Side-chain replacements in a minibinder against a DUF2147 domain

A serine lies at the middle of the site, on a strand of the target, a DUF2147 domain-containing protein from Mesorhizobium. A helical minibinder of 78 residues rests across this strand and its neighbours. All structures and outcomes here are computed predictions, judged at the interface, and none is measured.

Target sequence: MAACIFALPAKADPTHWIGDTVALRIMERGIICSAGPISLSLDGDALKAKLTASGIELSGALKSNETLEMNGRKGARIYNFTGKREKDLLRGSWIDAGSGCGGTWRAKPDDQATKAN

Starting binder: SLEEFVREKVRELFNADNLEEALRRIVRENPKRIREHGADLAPVLVFGGLFNAEKKGISPSRLWEIVDEEAKKIARES

Modelled complex:
Amino acid sequence: MAACIFALPAKADPTHWIGDTVALRIMERGIICSAGPISLSLDGDALKAKLTASGIELSGALKSNETLEMNGRKGARIYNFTGKREKDLLRGSWIDAGSGCGGTWRAKPDDQATKAN
Amino acid sequence: SLEEFVREKVRELFNADNLEEALRRIVRENPKRIREHGADLAPVLVFGGLFNAEKKGISPSRLWEIVDEEAKKIARES
Repeated sequence: MAACIFALPAKADPTHWIGDTVALRIMERGIICSAGPISLSLDGDALKAKLTASGIELSGALKSNETLEMNGRKGARIYNFTGKREKDLLRGSWIDAGSGCGGTWRAKPDDQATKAN
Repeated sequence: SLEEFVREKVRELFNADNLEEALRRIVRENPKRIREHGADLAPVLVFGGLFNAEKKGISPSRLWEIVDEEAKKIARES
């Protein structure tokens, strides 16, 4: 039976983030693009997010260079989110390959949700 | 205007034959806008490239790398 030589570091709790997506209508006409609130959780480098109005879930990772990618699919919607973490701000770009919509997004810490956990 | 600049460059990125070169050139050739608005511009320029990148098999991370690399060069020159 091997004895533990080091104290294991305490695992950091997931952090929670809240923000918004913005649709940019440069690409296509005649389609009303959905945009709205987004919530995210970051557990280590694992990202999960939800587009709260539609309920569509995204998953992905924060990389070592502070860039991030998340993807999600529901029906004809095929989301790709990308971005960067800059301290207390996540921000980036998104597309929905199914509709041709896309734009930008940003999120900041949601201390109330994080504290409740 | 900044809005006209964005509209023009996003359209250019959507249609670029060489997406990486086009993105690099747009950042490199507009140092004043990058210094003044870079934090807000970077997500817009990356968005401009995303549909084209998907078609060409270029990762979104690559687009961020290009923007960051060129923006760092601009910062060193000031």

Binder helix 4 covers that serine, Ser93, while helix 5 lies beside target Thr82 and helix 1 meets the loop bearing target Ile26 and Met27. Each mutant is built on the incumbent, the best design so far, and compared with it. All replacements are in the binder.

With W64F/D68E, both in helix 5, the modelled interface deteriorates sharply. Trp64 hydrogen-bonds to target Thr82 and rests against Gly83, Lys84 and Gly92, while Asp68 forms a salt bridge with Lys84. Phenylalanine lacks the indole NH and glutamate holds its charge farther out, so either could be responsible. The mutant has no reliable placement on the target, leaving its contacts unknown.

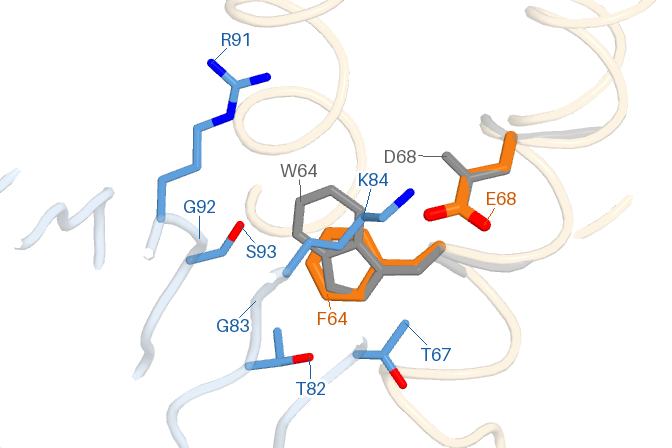
W64F/D68E overlaid on the incumbent's pose near Thr82 and Lys84, with old side chains gray, new ones orange and target residues blue. Here and below, any dashes link polar atoms that lie close in one sampled model; the text goes by what most predictions agree on, which may be fewer bonds.

F47Y/S61Y makes the modelled interface much worse, again with no dependable pose. Binder Phe47, in helix 4, sits among target Leu24, Ile95, Gly102 and Gly103, a largely nonpolar patch that may not accommodate a hydroxyl. A bulky ring at 61 could also disrupt the serine's hydrogen bonds to target Lys63 and Glu69.

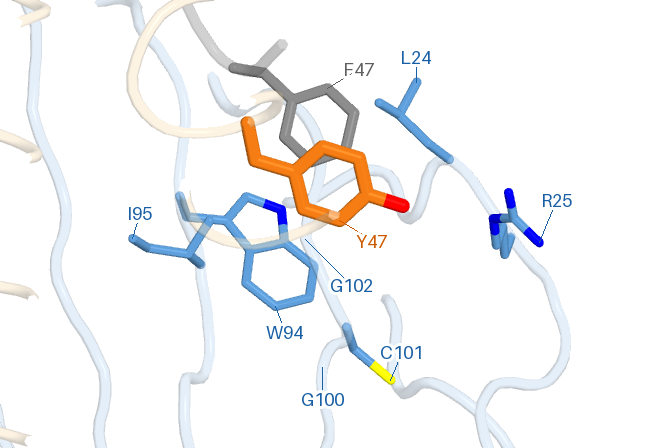
F47Y with target Leu24, Ile95 and Gly102.

V46A/F51Y, both in helix 4, brings a large deterioration and an uncertain pose. Binder Val46 leans on target Ser93, and Phe51 covers Ile95 and Gly100. Alanine may leave a gap, while tyrosine adds a polar tip to a ring that makes nonpolar contacts.

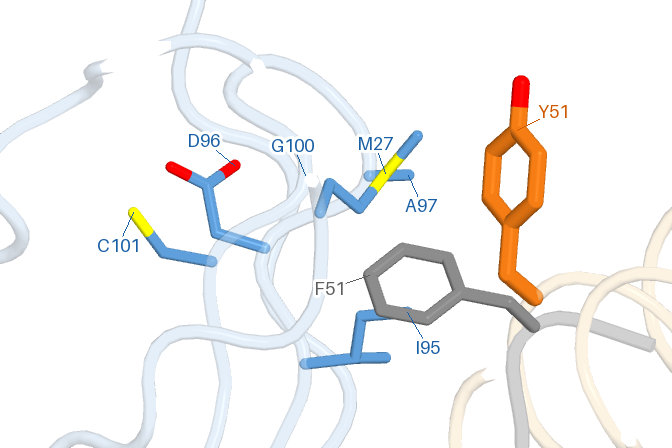
F51Y with target Ile95, Asp96 and Gly100.

The modelled interface deteriorates heavily under L50V/P60Y and cannot be placed with confidence. Binder Leu50, in helix 4, spans target Thr82, Ser93, Trp94 and Ile95, which valine may be too short to do. Tyrosine might crowd target Glu69 and Thr82, where the compact Pro60 of helix 5 fits.

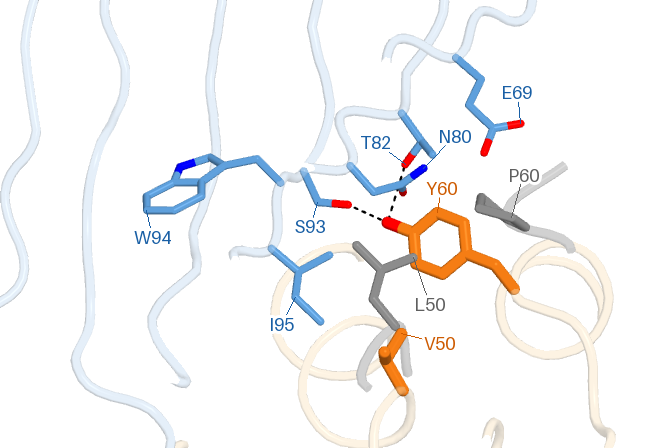
L50V/P60Y with target Glu69, Thr82 and Ile95.

P43A/F51K also causes a steep decline, leaving no settled pose. Pro43, in helix 4, touches target Gly92 and Thr104 and shares a backbone hydrogen bond with Ser93. Alanine offers less surface there, and lysine puts a charge where Phe51 meets target Ile95.

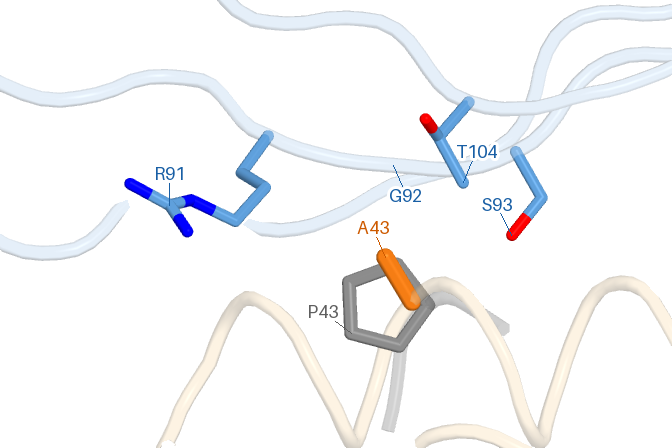
P43A with target Gly92, Ser93 and Thr104.

For F47K/L50E, the modelled interface is far poorer and its geometry unresolved. Both original side chains lie against target Ile95. Burying charges there would mean stripping away their water, a likely cost.

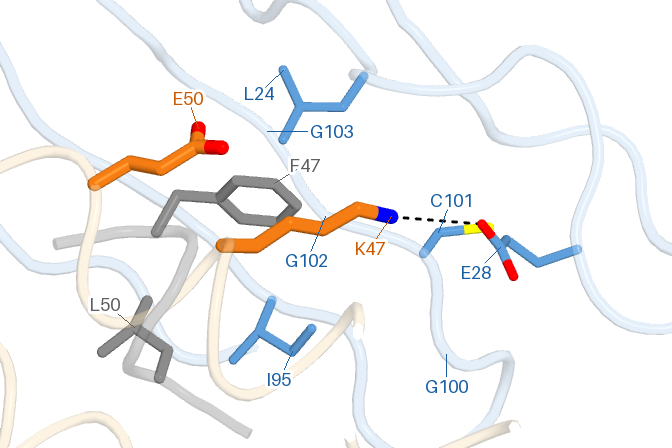
F47K/L50E with target Leu24, Ile95 and Gly102.

R7F/F47H produces a severe deterioration, with no trustworthy pose. Arg7, in helix 1, only grazes target Ile26. Histidine at 47 keeps a ring but is smaller and more polar, so it may suit target Leu24 and Ile95 poorly, though the effect at 7 cannot be separated out.

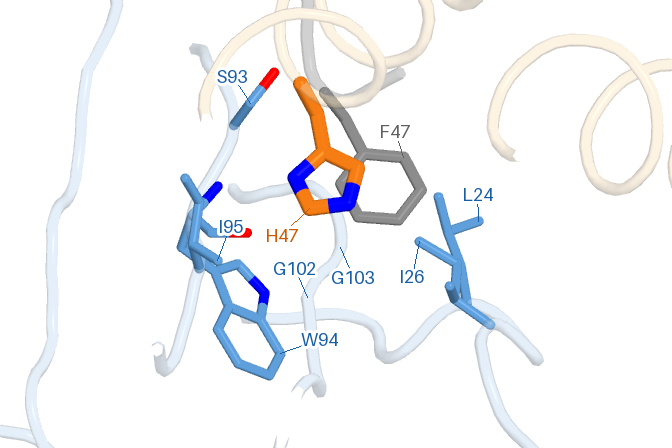
F47H with target Leu24, Ile26 and Ile95.

On making L50I/F51S, the modelled interface worsens greatly and the pose becomes uncertain. Isoleucine stays hydrophobic but branches nearer the backbone, which could spoil the fit across target Ser93 and Trp94. Serine gives up the ring that covers target Ile95 and Gly100.

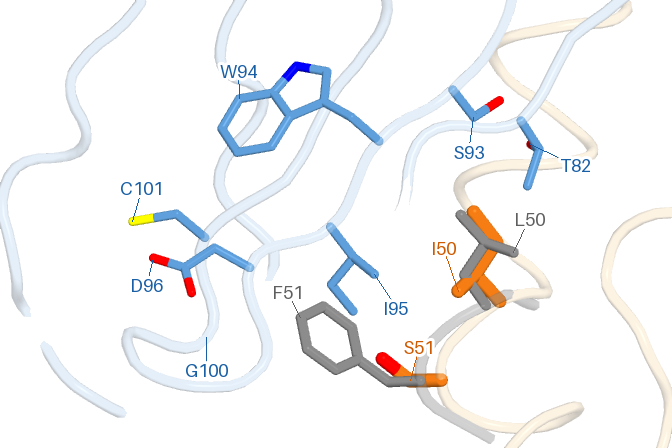
L50I/F51S with target Ser93, Trp94, Ile95 and Gly100.

F14I/P60K leaves the modelled interface much poorer. Phe14, in helix 1, contacts target Met27, which isoleucine may not reach. Lysine at 60 could in principle pair with target Glu69, but it replaces a rigid ring with a flexible chain, and no credible pose emerges to show such a pairing.

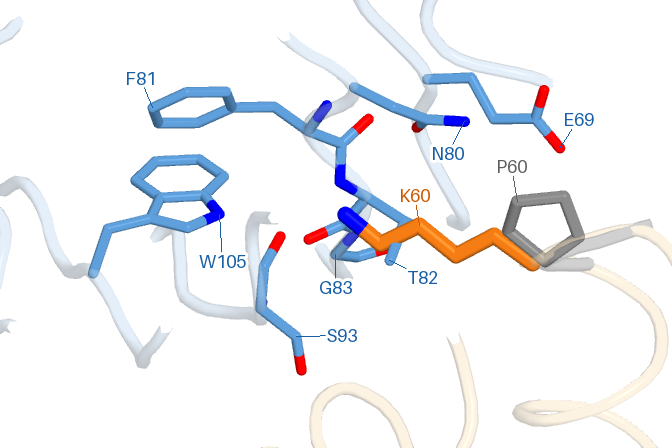
P60K overlaid on the incumbent's pose near target Glu69 and Thr82.

A large deterioration follows P43Q/F51T, and the binder's placement is unresolved. Glutamine brings a long, neutral side chain to target Gly92 and Thr104, while threonine offers little cover for Ile95. Every change at 43 so far has come with the loss of Phe51, so position 43 cannot yet be judged alone.

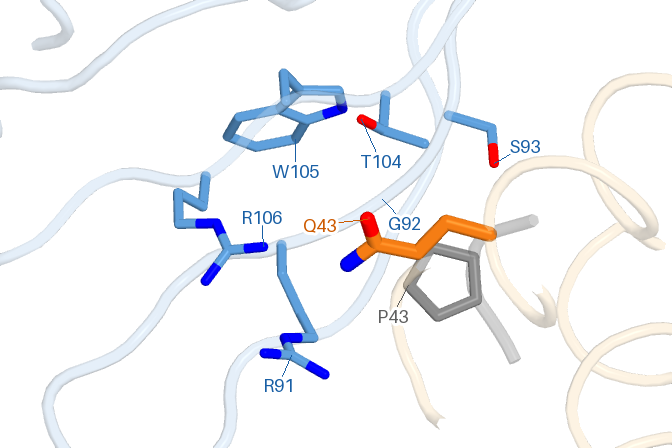
P43Q with target Arg91, Gly92 and Thr104.

With P43I/R76E, the modelled interface improves. Ile43 keeps proline's contacts with target Gly92, Ser93 and Thr104 and also reaches Arg91. Binder Asp40 gains a salt bridge to Arg91, and Glu54 a hydrogen bond to target Asn80. In exchange, binder Ala39 loses its backbone hydrogen bond to Arg91, Trp64 leaves Gly92, and Asp68 keeps only its salt bridge with Lys84. The added packing at 43 may help, but position 76 in helix 5, despite having no stable target contact, could contribute through charge. Both replacements enter the incumbent.

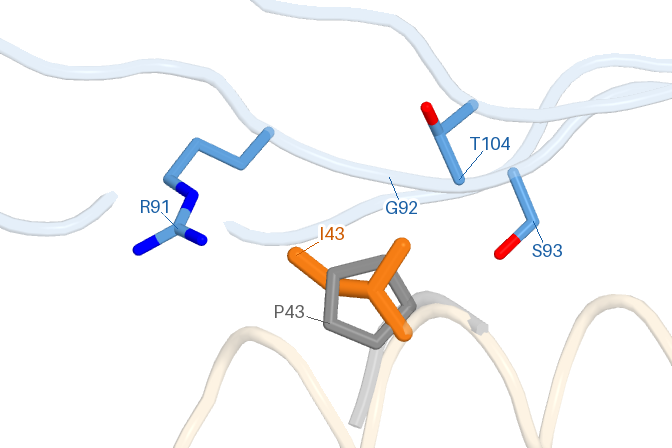
P43I with target Arg91, Gly92, Ser93 and Thr104.

V6G/D40E makes the modelled interface deteriorate strongly, with no firm pose. Binder Val6 just brushes target Ile26, but glycine could loosen helix 1. Glutamate at 40, in helix 4, keeps the charge yet may be too long for the salt bridge with target Arg91.

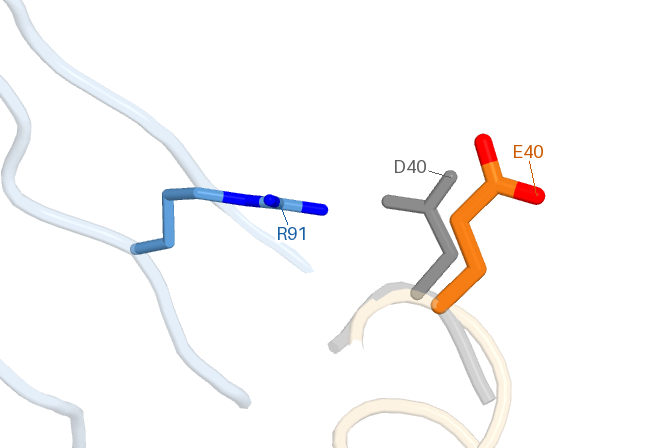
D40E overlaid on the incumbent's pose beside target Arg91.

Under I43H/F51A, the modelled interface falls far behind and has no reliable geometry. Histidine may fit poorly between target Arg91 and Thr104. Alanine removes the ring that now covers target Ile95, Gly100 and Cys101.

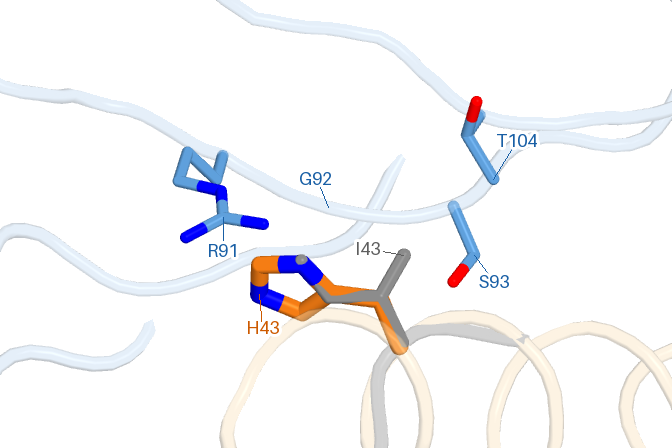
I43H overlaid on the incumbent's pose near target Arg91, Gly92 and Thr104.

I43V/W64Y gives a major deterioration and an unsettled pose. Valine trims the side chain facing target Arg91. Tyrosine can donate a hydrogen bond, but from a different position than tryptophan, so it may miss target Thr82 while covering less of Thr67, Gly83 and Lys84.

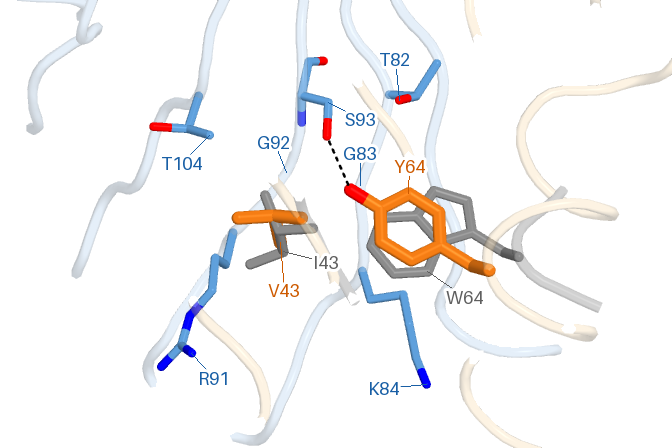
I43V/W64Y with target Thr82, Lys84, Arg91 and Thr104.

The modelled interface is much worse with F51Q/D68E, which yields no convincing pose. Glutamine sets a polar amide against target Ile95, and glutamate lengthens the partner of target Lys84. Both losing Phe51 and adding Glu68 have accompanied earlier declines, so either may matter.

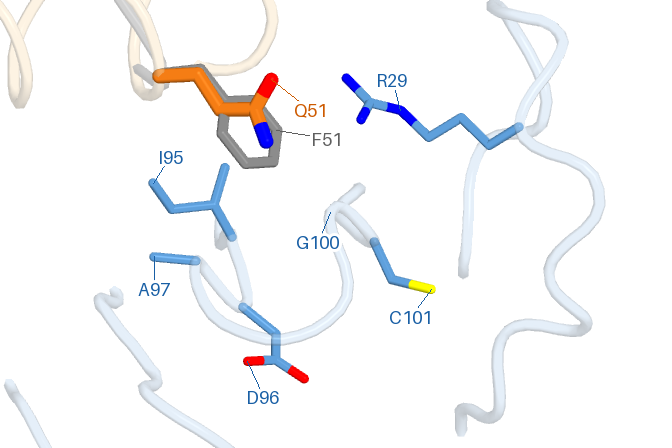
F51Q overlaid on the incumbent's pose near target Ile95, Gly100 and Cys101.

With I43D/I74V, the modelled interface improves greatly. Asp43 retains isoleucine's packing and the backbone hydrogen bond with target Ser93, and adds salt bridges to Arg91 and Arg106. Binder Asp40 switches from Arg91 to Arg106, Ala39 settles against Arg91, and Val46 regains Ser93. Binder Phe14 loses Met27, and Glu54 loses Asn80. A short carboxylate beside these arginines is the likeliest explanation, although Val74 in helix 5, with no lasting target contact, is not tested alone. This mutant becomes the incumbent.

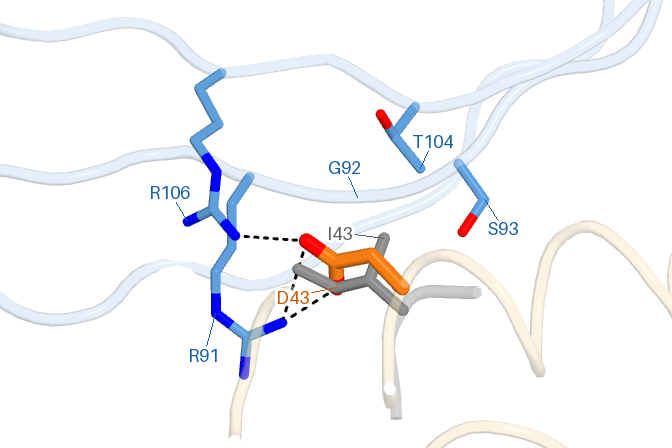
I43D with target Arg91, Ser93, Thr104 and Arg106.

E3T/D43N leads to a large deterioration and no dependable pose. Asparagine is close to aspartate in shape but cannot form salt bridges with target Arg91 and Arg106. Since Glu3 in helix 1 makes no consistent target contact, the lost charge at 43 is the more probable cause.

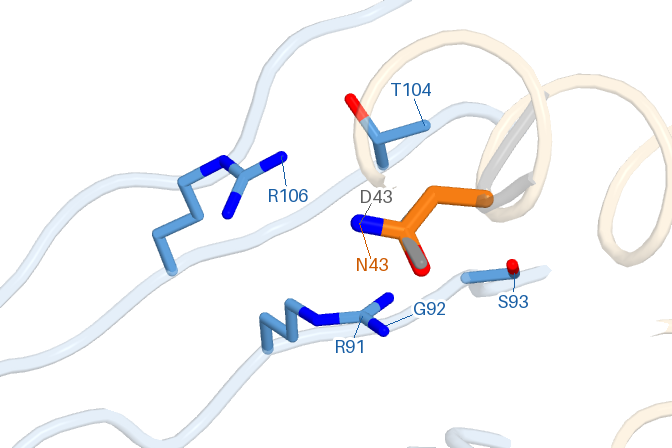
D43N overlaid on the incumbent's pose near target Arg91 and Arg106.

The best design overall carries P43D/I74V/R76E. Its modelled interface is confidently placed and far better than that of the starting binder.

Final binder: SLEEFVREKVRELFNADNLEEALRRIVRENPKRIREHGADLADVLVFGGLFNAEKKGISPSRLWEIVDEEAKKVAEES

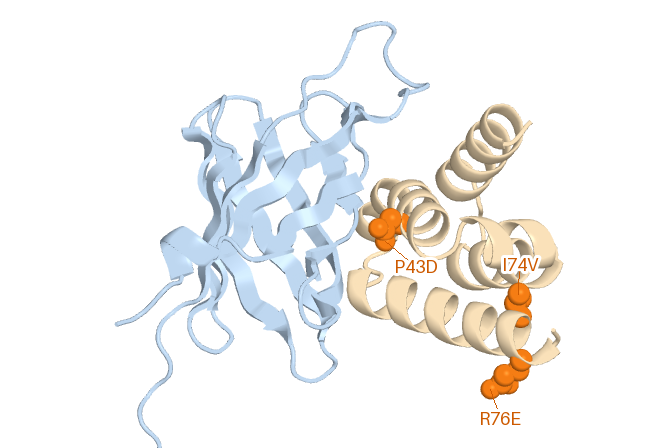
The final complex, with the target pale blue, the binder pale orange, and the side chains changed by P43D/I74V/R76E as orange spheres.

For this target, the predictions favor a hydrophobic centre flanked by short acidic side chains. Binder Asp43 faces target Arg91 and Arg106, supported by Asp40, while Asp68 pairs with target Lys84. Between them, Val46, Phe47, Leu50 and Phe51 cover the surface around target Ser93 and Ile95. In helix 5, the models favor Trp64, with its broad ring and hydrogen bond to target Thr82, together with the compact Pro60 and a small polar Ser61, which ends up bonded to target Thr67.

The predictions argue against polar or charged groups at binder positions 47, 50 and 51, reshaping Leu50 or Trp64, bulk at 60 and 61, lengthening Asp40 or Asp68, and neutralizing Asp43. Every mutant carries paired replacements, so these preferences for individual positions remain inferences.